The target was a nucleotidyltransferase domain-containing protein from a Spirochaetaceae bacterium.

Target sequence: MNWTAEDTREVAQRRLKKEAVRAAALEQRRSAAHEHAAKLAQEIGAADTTVRRIWGFGSVFDRRLRFREGSDIDLAVEGGSIVAWKMSQQSDWKIDWVELEEQDDSMLRSVQSAGVVLYER

Starting nanobody, numbered sequentially: DVQLQESGGGLVQAGGSLRLSCAASGSIVSNYPMGWWRQAPGKEREFVARIDNLGNTRLADSVKGRFTISIDSAENTLALQMNRLKPEDTAVYYCFALLERRYWGQGTQVTVSS

Modelled complex:
């Protein structure tokens, strides 16, 4: 089979289009994760009066981080009770639920500097 | 009514071991996340370890590889096995349980001599 310059261009164009479709799908998934996390944080805050604040962090909320198809939603809570914890476990999304008071100062500063406040009492 | 009672504290030489226990009322250990915090003199209370009702654990970096947290559902107790103790582990150790709020025990003193 003899390859021409035109065959090479067609393969390259097909690859670029496939990459663009995949990137658009990942961005739609990131946006859906963001919207779900924001809604969930509001629902948790309303149901659990001990919650003072919920942050979104990680690749869903920080565009400097690589978002991937298997990425979970990272939420950090200040305060919270068994109610907040159980609600986070009932989501259809994979939620990484972090108790902020249990983290070291490095993690605390990272969440507070790069995270997004999704709920505040 | 939530009651948490710590025991097993004491004086131990550096490099030694202690096992703390927390007796909990009702079925708390099987249904709620539990754990340990500690407070050294003149310092704020700091997280040590947590175990949830599914058996998942988290330990502070300063104690990983030395401390093990466990529950005994039959005895309604939470345990903290502390190995290779260091003088900086000296503190009052508090049991906690996460229900509608955090509940705390009275604390048990651990003193590690050099």
């Amino acid at each position: 089979m003899n390859w021409t310059a035109e065959d090479t261009r067609e393969v390259a164009q097909r690859r670029l289009k496939k990459e663009a479709v995949r990137a658009a799908a990942l961005e739609q998934r990131r946006s859906a994760a963001h919207e779900h996390a924001a809604k969930l944080a509001q629902e948790i805050g309303a149901a659990d009066t001990t919650v003072r604040r919920i942050w979104g962090f990680g690749s869903v909320f920080d565009r400097r981080l690589r978002f991937r198809e298997g990425s979970d939603i990272d939420l950090a809570v200040e305060g919270g009770s068994i109610v907040a914890w159980k609600m986070s476990q009932q989501s259809d999304w994979k939620i990484d639920w972090v108790e902020l008071e249990e983290q070291d100062d490095s993690m605390l500063r990272s969440v507070q500097s790069a995270g997004v406040v999704l709920y505040e009492r | 009514d939530v009651q948490l009672q710590e025991s097993g504290g004491g004086l131990v030489q550096a490099g030694g071991s202690l096992r703390l226990s927390c007796a909990a009322s009702g079925s708390i250990v099987s249904n709620y996340p539990m754990g340990w915090w500690r407070q050294a003199p003149g310092k704020e209370r700091e997280f040590v370890a947590r175990i949830d009702n599914l058996g998942n654990t988290r330990l502070a970096d300063s104690v990983k590889g030395r401390f093990t947290i466990s529950i005994d559902s039959a005895e309604n107790t939470l345990a903290l096995q502390m190995n290779r103790l260091k003088p900086e582990d000296t503190a009052v150790y508090y049991c906690f349980a996460l229900l509608e709020r955090r509940y705390w025990g009275q604390g048990t003193q651990v003193t590690v001599s050099s």

All structures and binding outcomes here were predicted by computer, and none was measured in an assay.

The first mutant changed Pro33 to Ile in the nanobody's CDR1, and the predicted effect on binding was detrimental. Pro33 had rested against the target's Ile82. Isoleucine might seem a natural partner for that greasy side chain, but the mutant could not be placed reliably on the target, and the parent sequence, the best design so far, was kept.

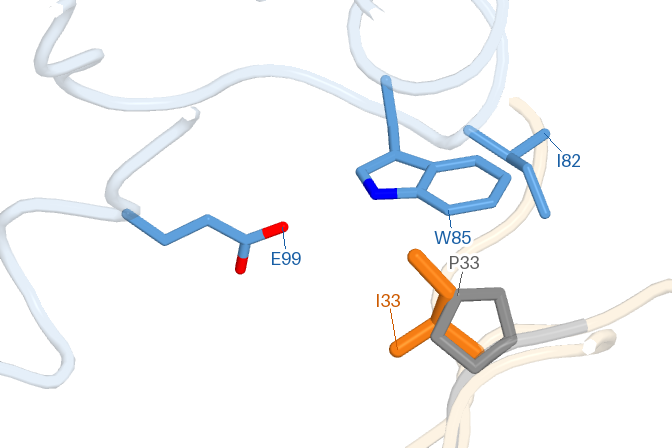
Pro33 to Ile near target Ile82, Trp85 and Glu99, with the old side chain in gray, the new one in orange and target residues in blue. In every panel, a dashed line is a polar contact in that particular model; only those that persist from model to model count as bonds in the text.

Leu99 to Ile, in CDR3, was expected to weaken binding severely. Leu99 had formed a backbone-to-backbone hydrogen bond with target Ile82, and the mutant had no dependable bound structure. Isoleucine branches right beside the main chain, which may have made that bond harder to form.

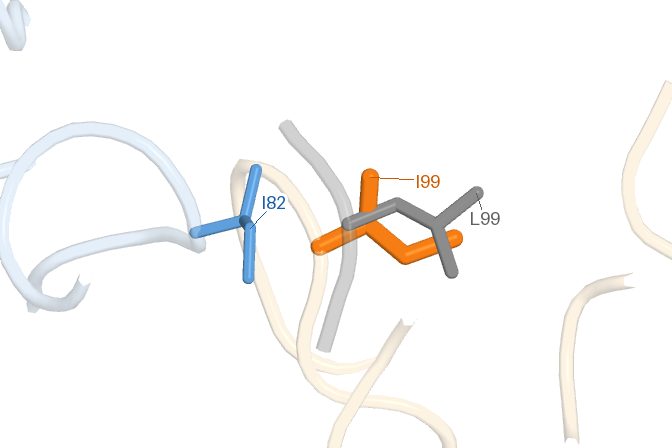
Leu99 to Ile beside target Ile82, overlaid on the parent's pose.

The Leu98 to Ile mutant, modelled with the target, seemed a much weaker binder. Leu98, also in CDR3, had lain against Ser81 in a target loop. No convincing complex emerged after this small change in shape, so branching near the backbone may have been awkward here too.

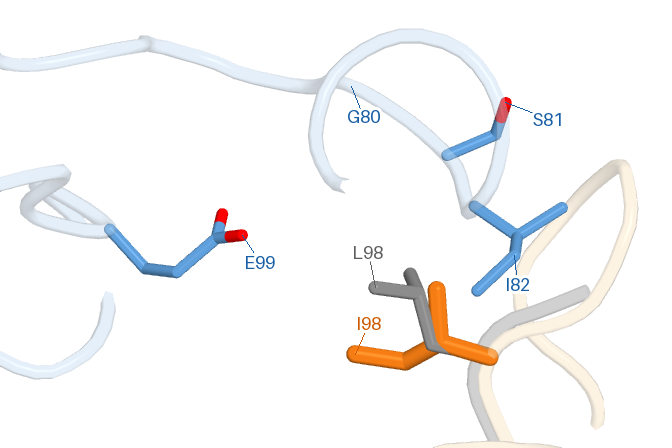
Leu98 to Ile near target Gly80, Ser81, Ile82 and Glu99, overlaid on the parent's pose.

The computed effect of Asp52 to Leu, in CDR2, was strongly detrimental. Asp52 had sat against Trp85 on a target helix. Leucine would normally suit a tryptophan's ring, yet the mutant's placement was uncertain, and the contacts offered no explanation.

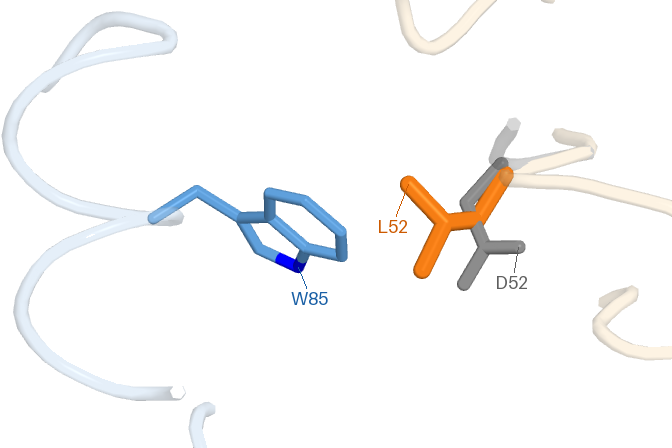
Asp52 to Leu beside target Trp85, overlaid on the parent's pose.

Arg58 to Leu, also in CDR2, was expected to weaken binding. The arginine had made a salt bridge with target Glu102, which leucine cannot do. The mutant lacked a reliable pose, plausibly because this acidic part of the target had lost a positive partner.

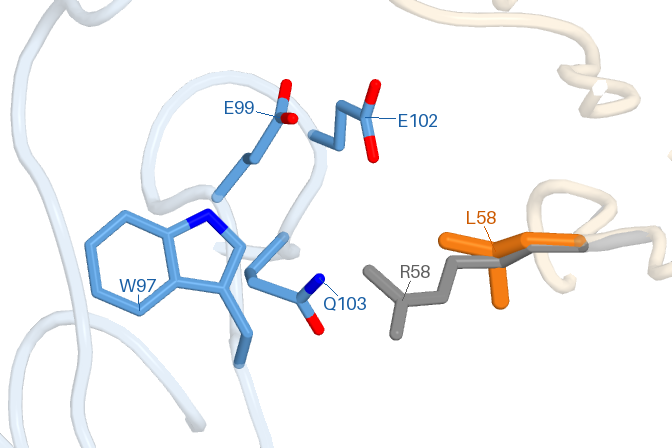
Arg58 to Leu near target Trp97, Glu99, Glu102 and Gln103.

In the model, the Glu100 to Lys mutant looked like a far weaker binder. This CDR3 glutamate had only grazed the target's Thr50, Ser81 and Ile82, yet reversing its charge left no trustworthy complex. Such light contacts did not account for the loss, and the starting design remained the parent sequence.

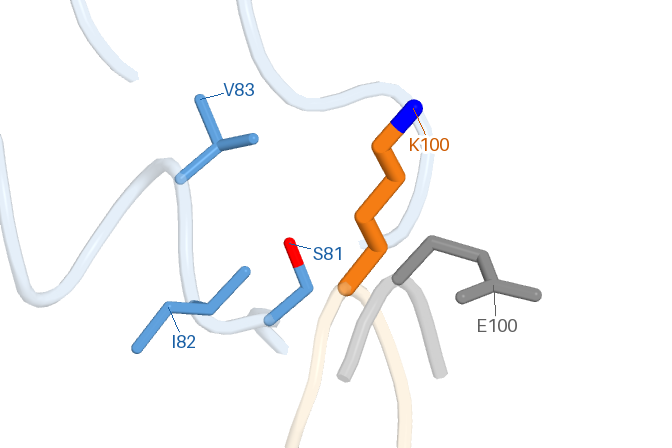
Glu100 to Lys near target Ser81, Ile82 and Val83, overlaid on the parent's pose.

The predicted effect of Asn53 to Pro, in CDR2, was strongly favorable. Both residues lay against target Trp85, and the nanobody's Pro33 actually lost its contact with target Ile82. Proline offers a nonpolar ring to the tryptophan and restricts the backbone, so it may have held the loop in a useful shape. This mutant became the parent sequence.

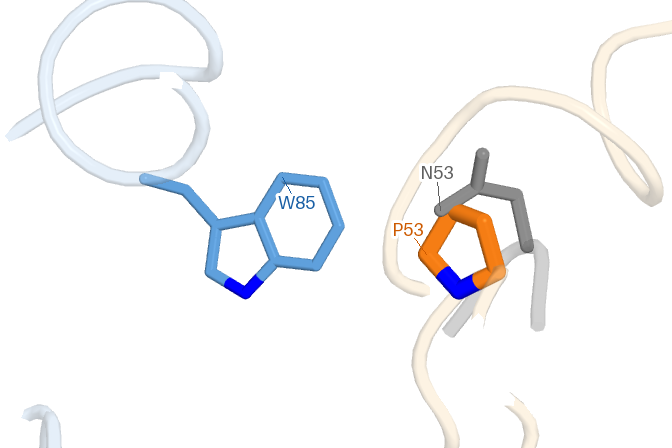
Asn53 to Pro beside target Trp85.

On that background, Asp52 to Phe was expected to weaken binding sharply. The aspartate's contact with target Trp85 gave way to a complex too uncertain to interpret. Aromatic rings often pair well, but in this sequence phenylalanine fared poorly, as leucine had earlier, and Asp52 stayed.

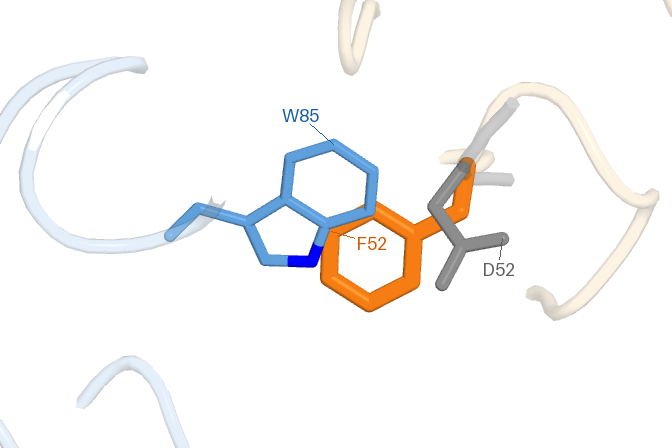
Asp52 to Phe beside target Trp85.

The next mutant combined Pro33 to Ile, Leu98 to Lys and Leu99 to Gly, and it appeared a stronger binder when modelled. Ile33 touched both Ile82 and Trp85 of the target, where Pro33 had by then touched only Trp85. Lys98 kept the contact with target Ser81 and added a salt bridge to target Glu99, while Gly99 preserved the backbone hydrogen bond to target Ile82.

The nanobody's other residues adjusted too. Pro53 gained contact with target Ile82 as Tyr32 lost it, and Arg102 traded its salt bridge to target Glu99 for one to Glu101, adding a hydrogen bond to the target's Gly80 backbone. No single mutation could be credited, but all three entered the parent sequence, including the Ile33 that had fared badly alone.

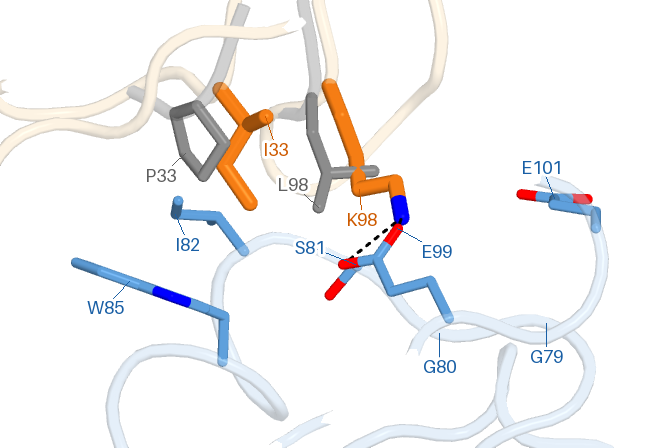
Leu98 to Lys and Pro33 to Ile near target Gly79, Gly80, Ser81, Ile82, Trp85, Glu99 and Glu101.

The effect of Pro53 to Gln was predicted to be strongly detrimental. Glutamine still reached target Trp85 but no longer touched Ile82, and the nanobody's Arg102 regained its salt bridge to target Glu99 without rescuing the design. A flexible, polar side chain was probably a poor substitute for a compact ring on this hydrophobic patch.

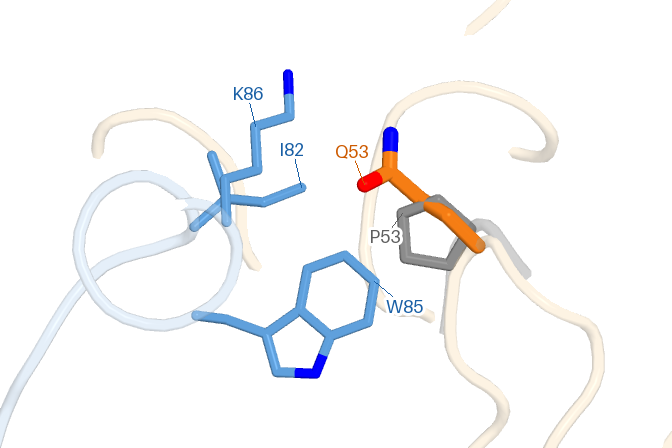
Pro53 to Gln near target Ile82, Trp85 and Lys86.

Ser30 to Gln, in CDR1, was expected to leave binding about as it was. Serine had only brushed target Lys86, and glutamine found no consistent partner. The position seemed too peripheral to matter much, and Ser30 was retained.

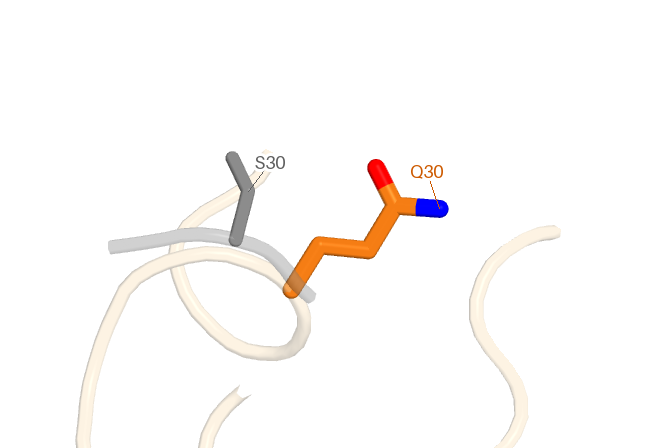
Ser30 to Gln, with no target residue close enough to be drawn.

The Lys98 to Gln mutant, modelled in the complex, seemed a much weaker binder. Glutamine kept the contact with target Ser81 and hydrogen-bonded to the target's Gly80 backbone, but the salt bridge to target Glu99 disappeared. The nanobody's Arg102 picked up that glutamate while losing its own bond to Gly80. Since glutamine is also long and polar, the result suggested that lysine's positive charge was what counted.

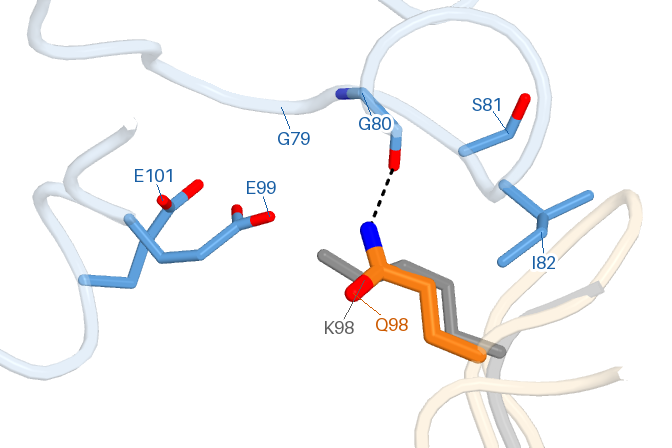
Lys98 to Gln near target Gly79, Gly80, Ser81, Ile82, Glu99 and Glu101.

The computed effect of Tyr32 to Asn, in CDR1, was essentially neutral. By now the tyrosine only skimmed target Ile82, and asparagine did the same. The aromatic ring apparently contributed little, and the parent sequence was unchanged.

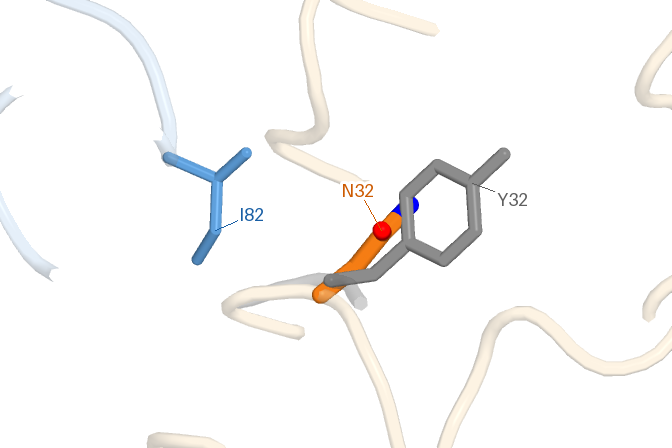
Tyr32 to Asn near target Ile82.

Pro53 to Asp was expected to weaken binding greatly. Aspartate kept the contact with target Ile82, hydrogen-bonded to Trp85 and formed a salt bridge with Lys86. However, neither it nor the nanobody's neighboring Leu54 packed against Trp85 as before. The new polar bonds apparently could not repay the loss of nonpolar contact and of proline's rigidity.

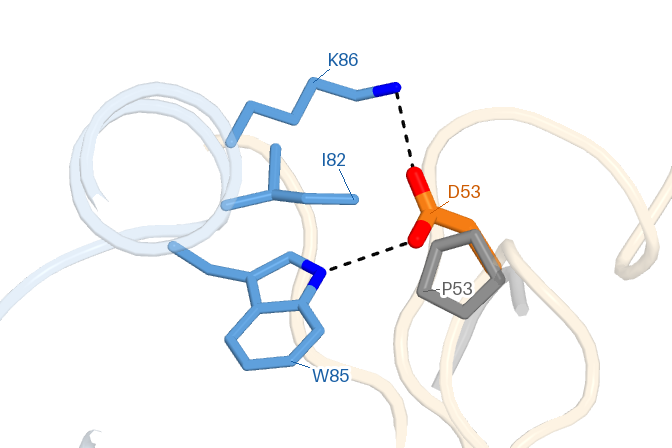
Pro53 to Asp near target Ile82, Trp85 and Lys86.

Once modelled, the Gly99 to Ala mutant seemed no different as a binder. The backbone hydrogen bond to target Ile82 survived, and the nanobody's Lys98 gained a contact with target Gly80 while its Arg102 lost a hydrogen bond there. A position that binds through its main chain could evidently accept a methyl group, though Gly99 stayed in the parent sequence.

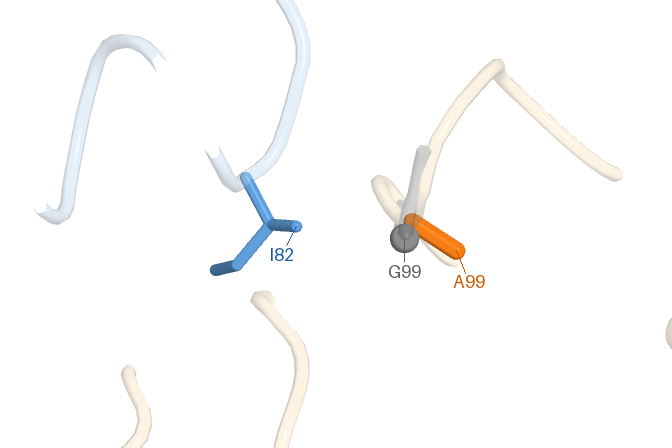
Gly99 to Ala beside target Ile82.

Asp52 to Phe was then tried on the current parent sequence, and its predicted effect was favorable. Where aspartate had touched only target Trp85, the ring also reached Trp97 and Glu99 on a target strand. The nanobody's Arg50 gained packing against target Glu102, and its Lys98 gained a hydrogen bond to the target's Gly79 backbone.

The same mutation had been strongly detrimental in the predictions before positions 33, 98 and 99 changed. Those changes may have seated the loops so that a large ring could fit against both tryptophans. Phe52 was carried forward.

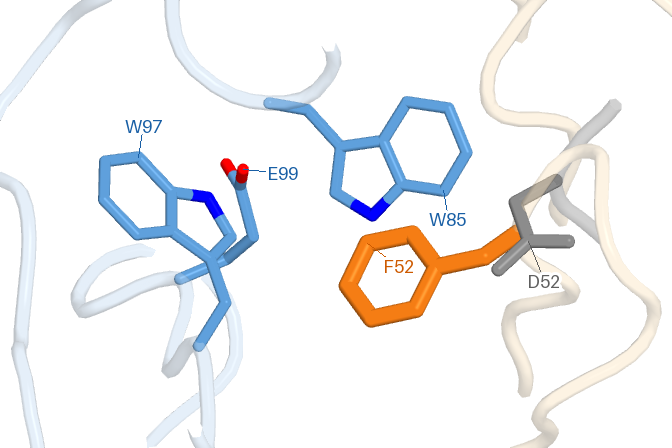
Asp52 to Phe near target Trp85, Trp97 and Glu99.

Together, Tyr32 to Gly, Pro53 to Ala and Arg102 to Glu were expected to weaken binding drastically. Tyr32 had been marginal, but Pro53 had covered target Ile82 and Trp85, and Arg102 in CDR3 had bonded to the target's Gly80 backbone and Glu101. The mutant had no credible pose. Placing a negative charge beside a glutamate and removing the proline were both plausible causes, but their effects could not be separated.

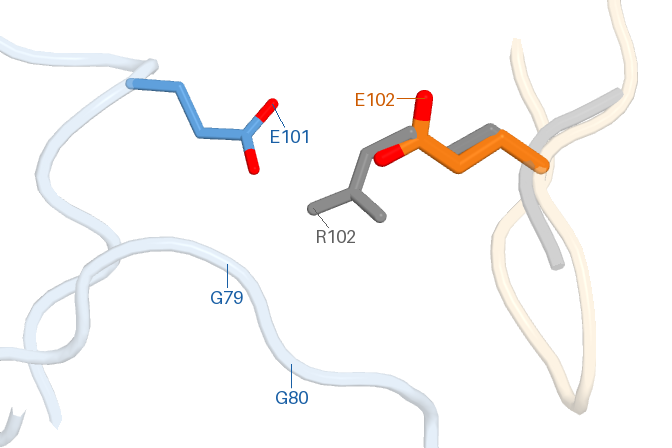
Arg102 to Glu near target Gly79, Gly80 and Glu101, overlaid on the parent's pose.

The Leu54 to Lys mutant, changed in CDR2, appeared about as good a binder as its parent in the model. Lysine lay against target Trp85 just as leucine had, probably using the hydrocarbon part of its side chain. With no clear gain, Leu54 was kept.

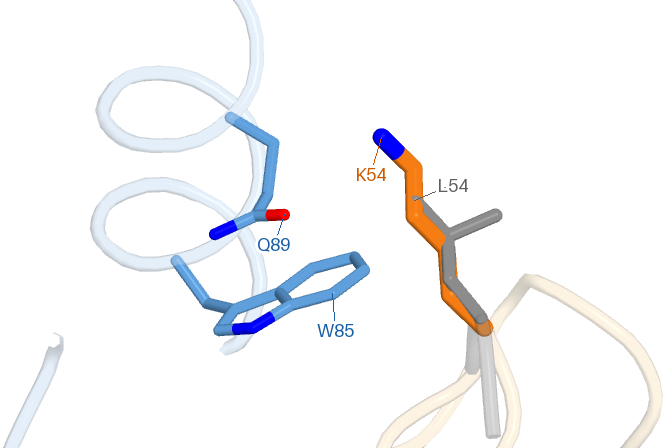
Leu54 to Lys near target Trp85 and Gln89.

The best design overall carried Pro33 to Ile, Asp52 to Phe, Asn53 to Pro, Leu98 to Lys and Leu99 to Gly. It was predicted to bind far better than the starting nanobody, with a confidently modelled interface.

Final sequence: DVQLQESGGGLVQAGGSLRLSCAASGSIVSNYIMGWWRQAPGKEREFVARIFPLGNTRLADSVKGRFTISIDSAENTLALQMNRLKPEDTAVYYCFAKGERRYWGQGTQVTVSS

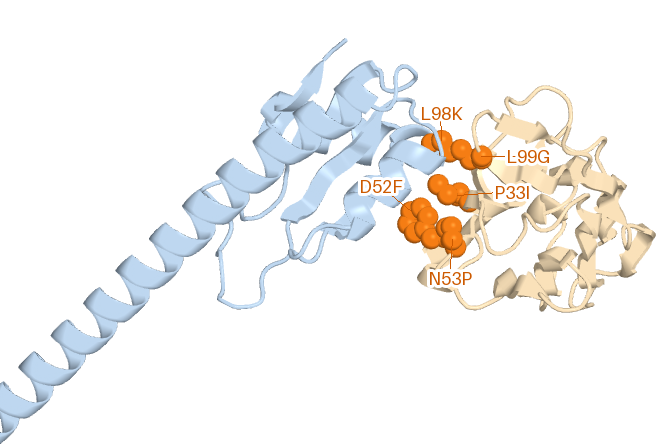
The final complex, with the target in pale blue, the nanobody in pale orange and the side chains that differ from the start as orange spheres.

For this target, the predictions favored nonpolar cover over Ile82, Trp85 and Trp97, supplied by the nanobody's Ile33, Phe52, Pro53 and Leu54. Proline stood out at position 53, while position 54 also accepted lysine. Ile33 and Phe52 depended on context, each having fared poorly in an earlier sequence.

The predictions also favored positive charges facing the target's acidic residues: Lys98 for Glu99 and Glu101, Arg102 for Glu101, and Arg50 and Arg58 for Glu102. The nanobody's framework residues Trp37 and Phe47 lay against target Glu101 and Glu102, respectively. Nanobody position 99 needed to keep its backbone hydrogen bond with target Ile82, which glycine and alanine did about equally well, whereas positions 30 and 32 tolerated the polar replacements tried.

The predictions argued against polar residues at nanobody position 53, isoleucine at 98 or 99, removing the charge of Lys98 or Arg58, and reversing that of Glu100. They also suggested that a new hydrogen bond or salt bridge was a poor trade for nonpolar contact with the target's Trp85.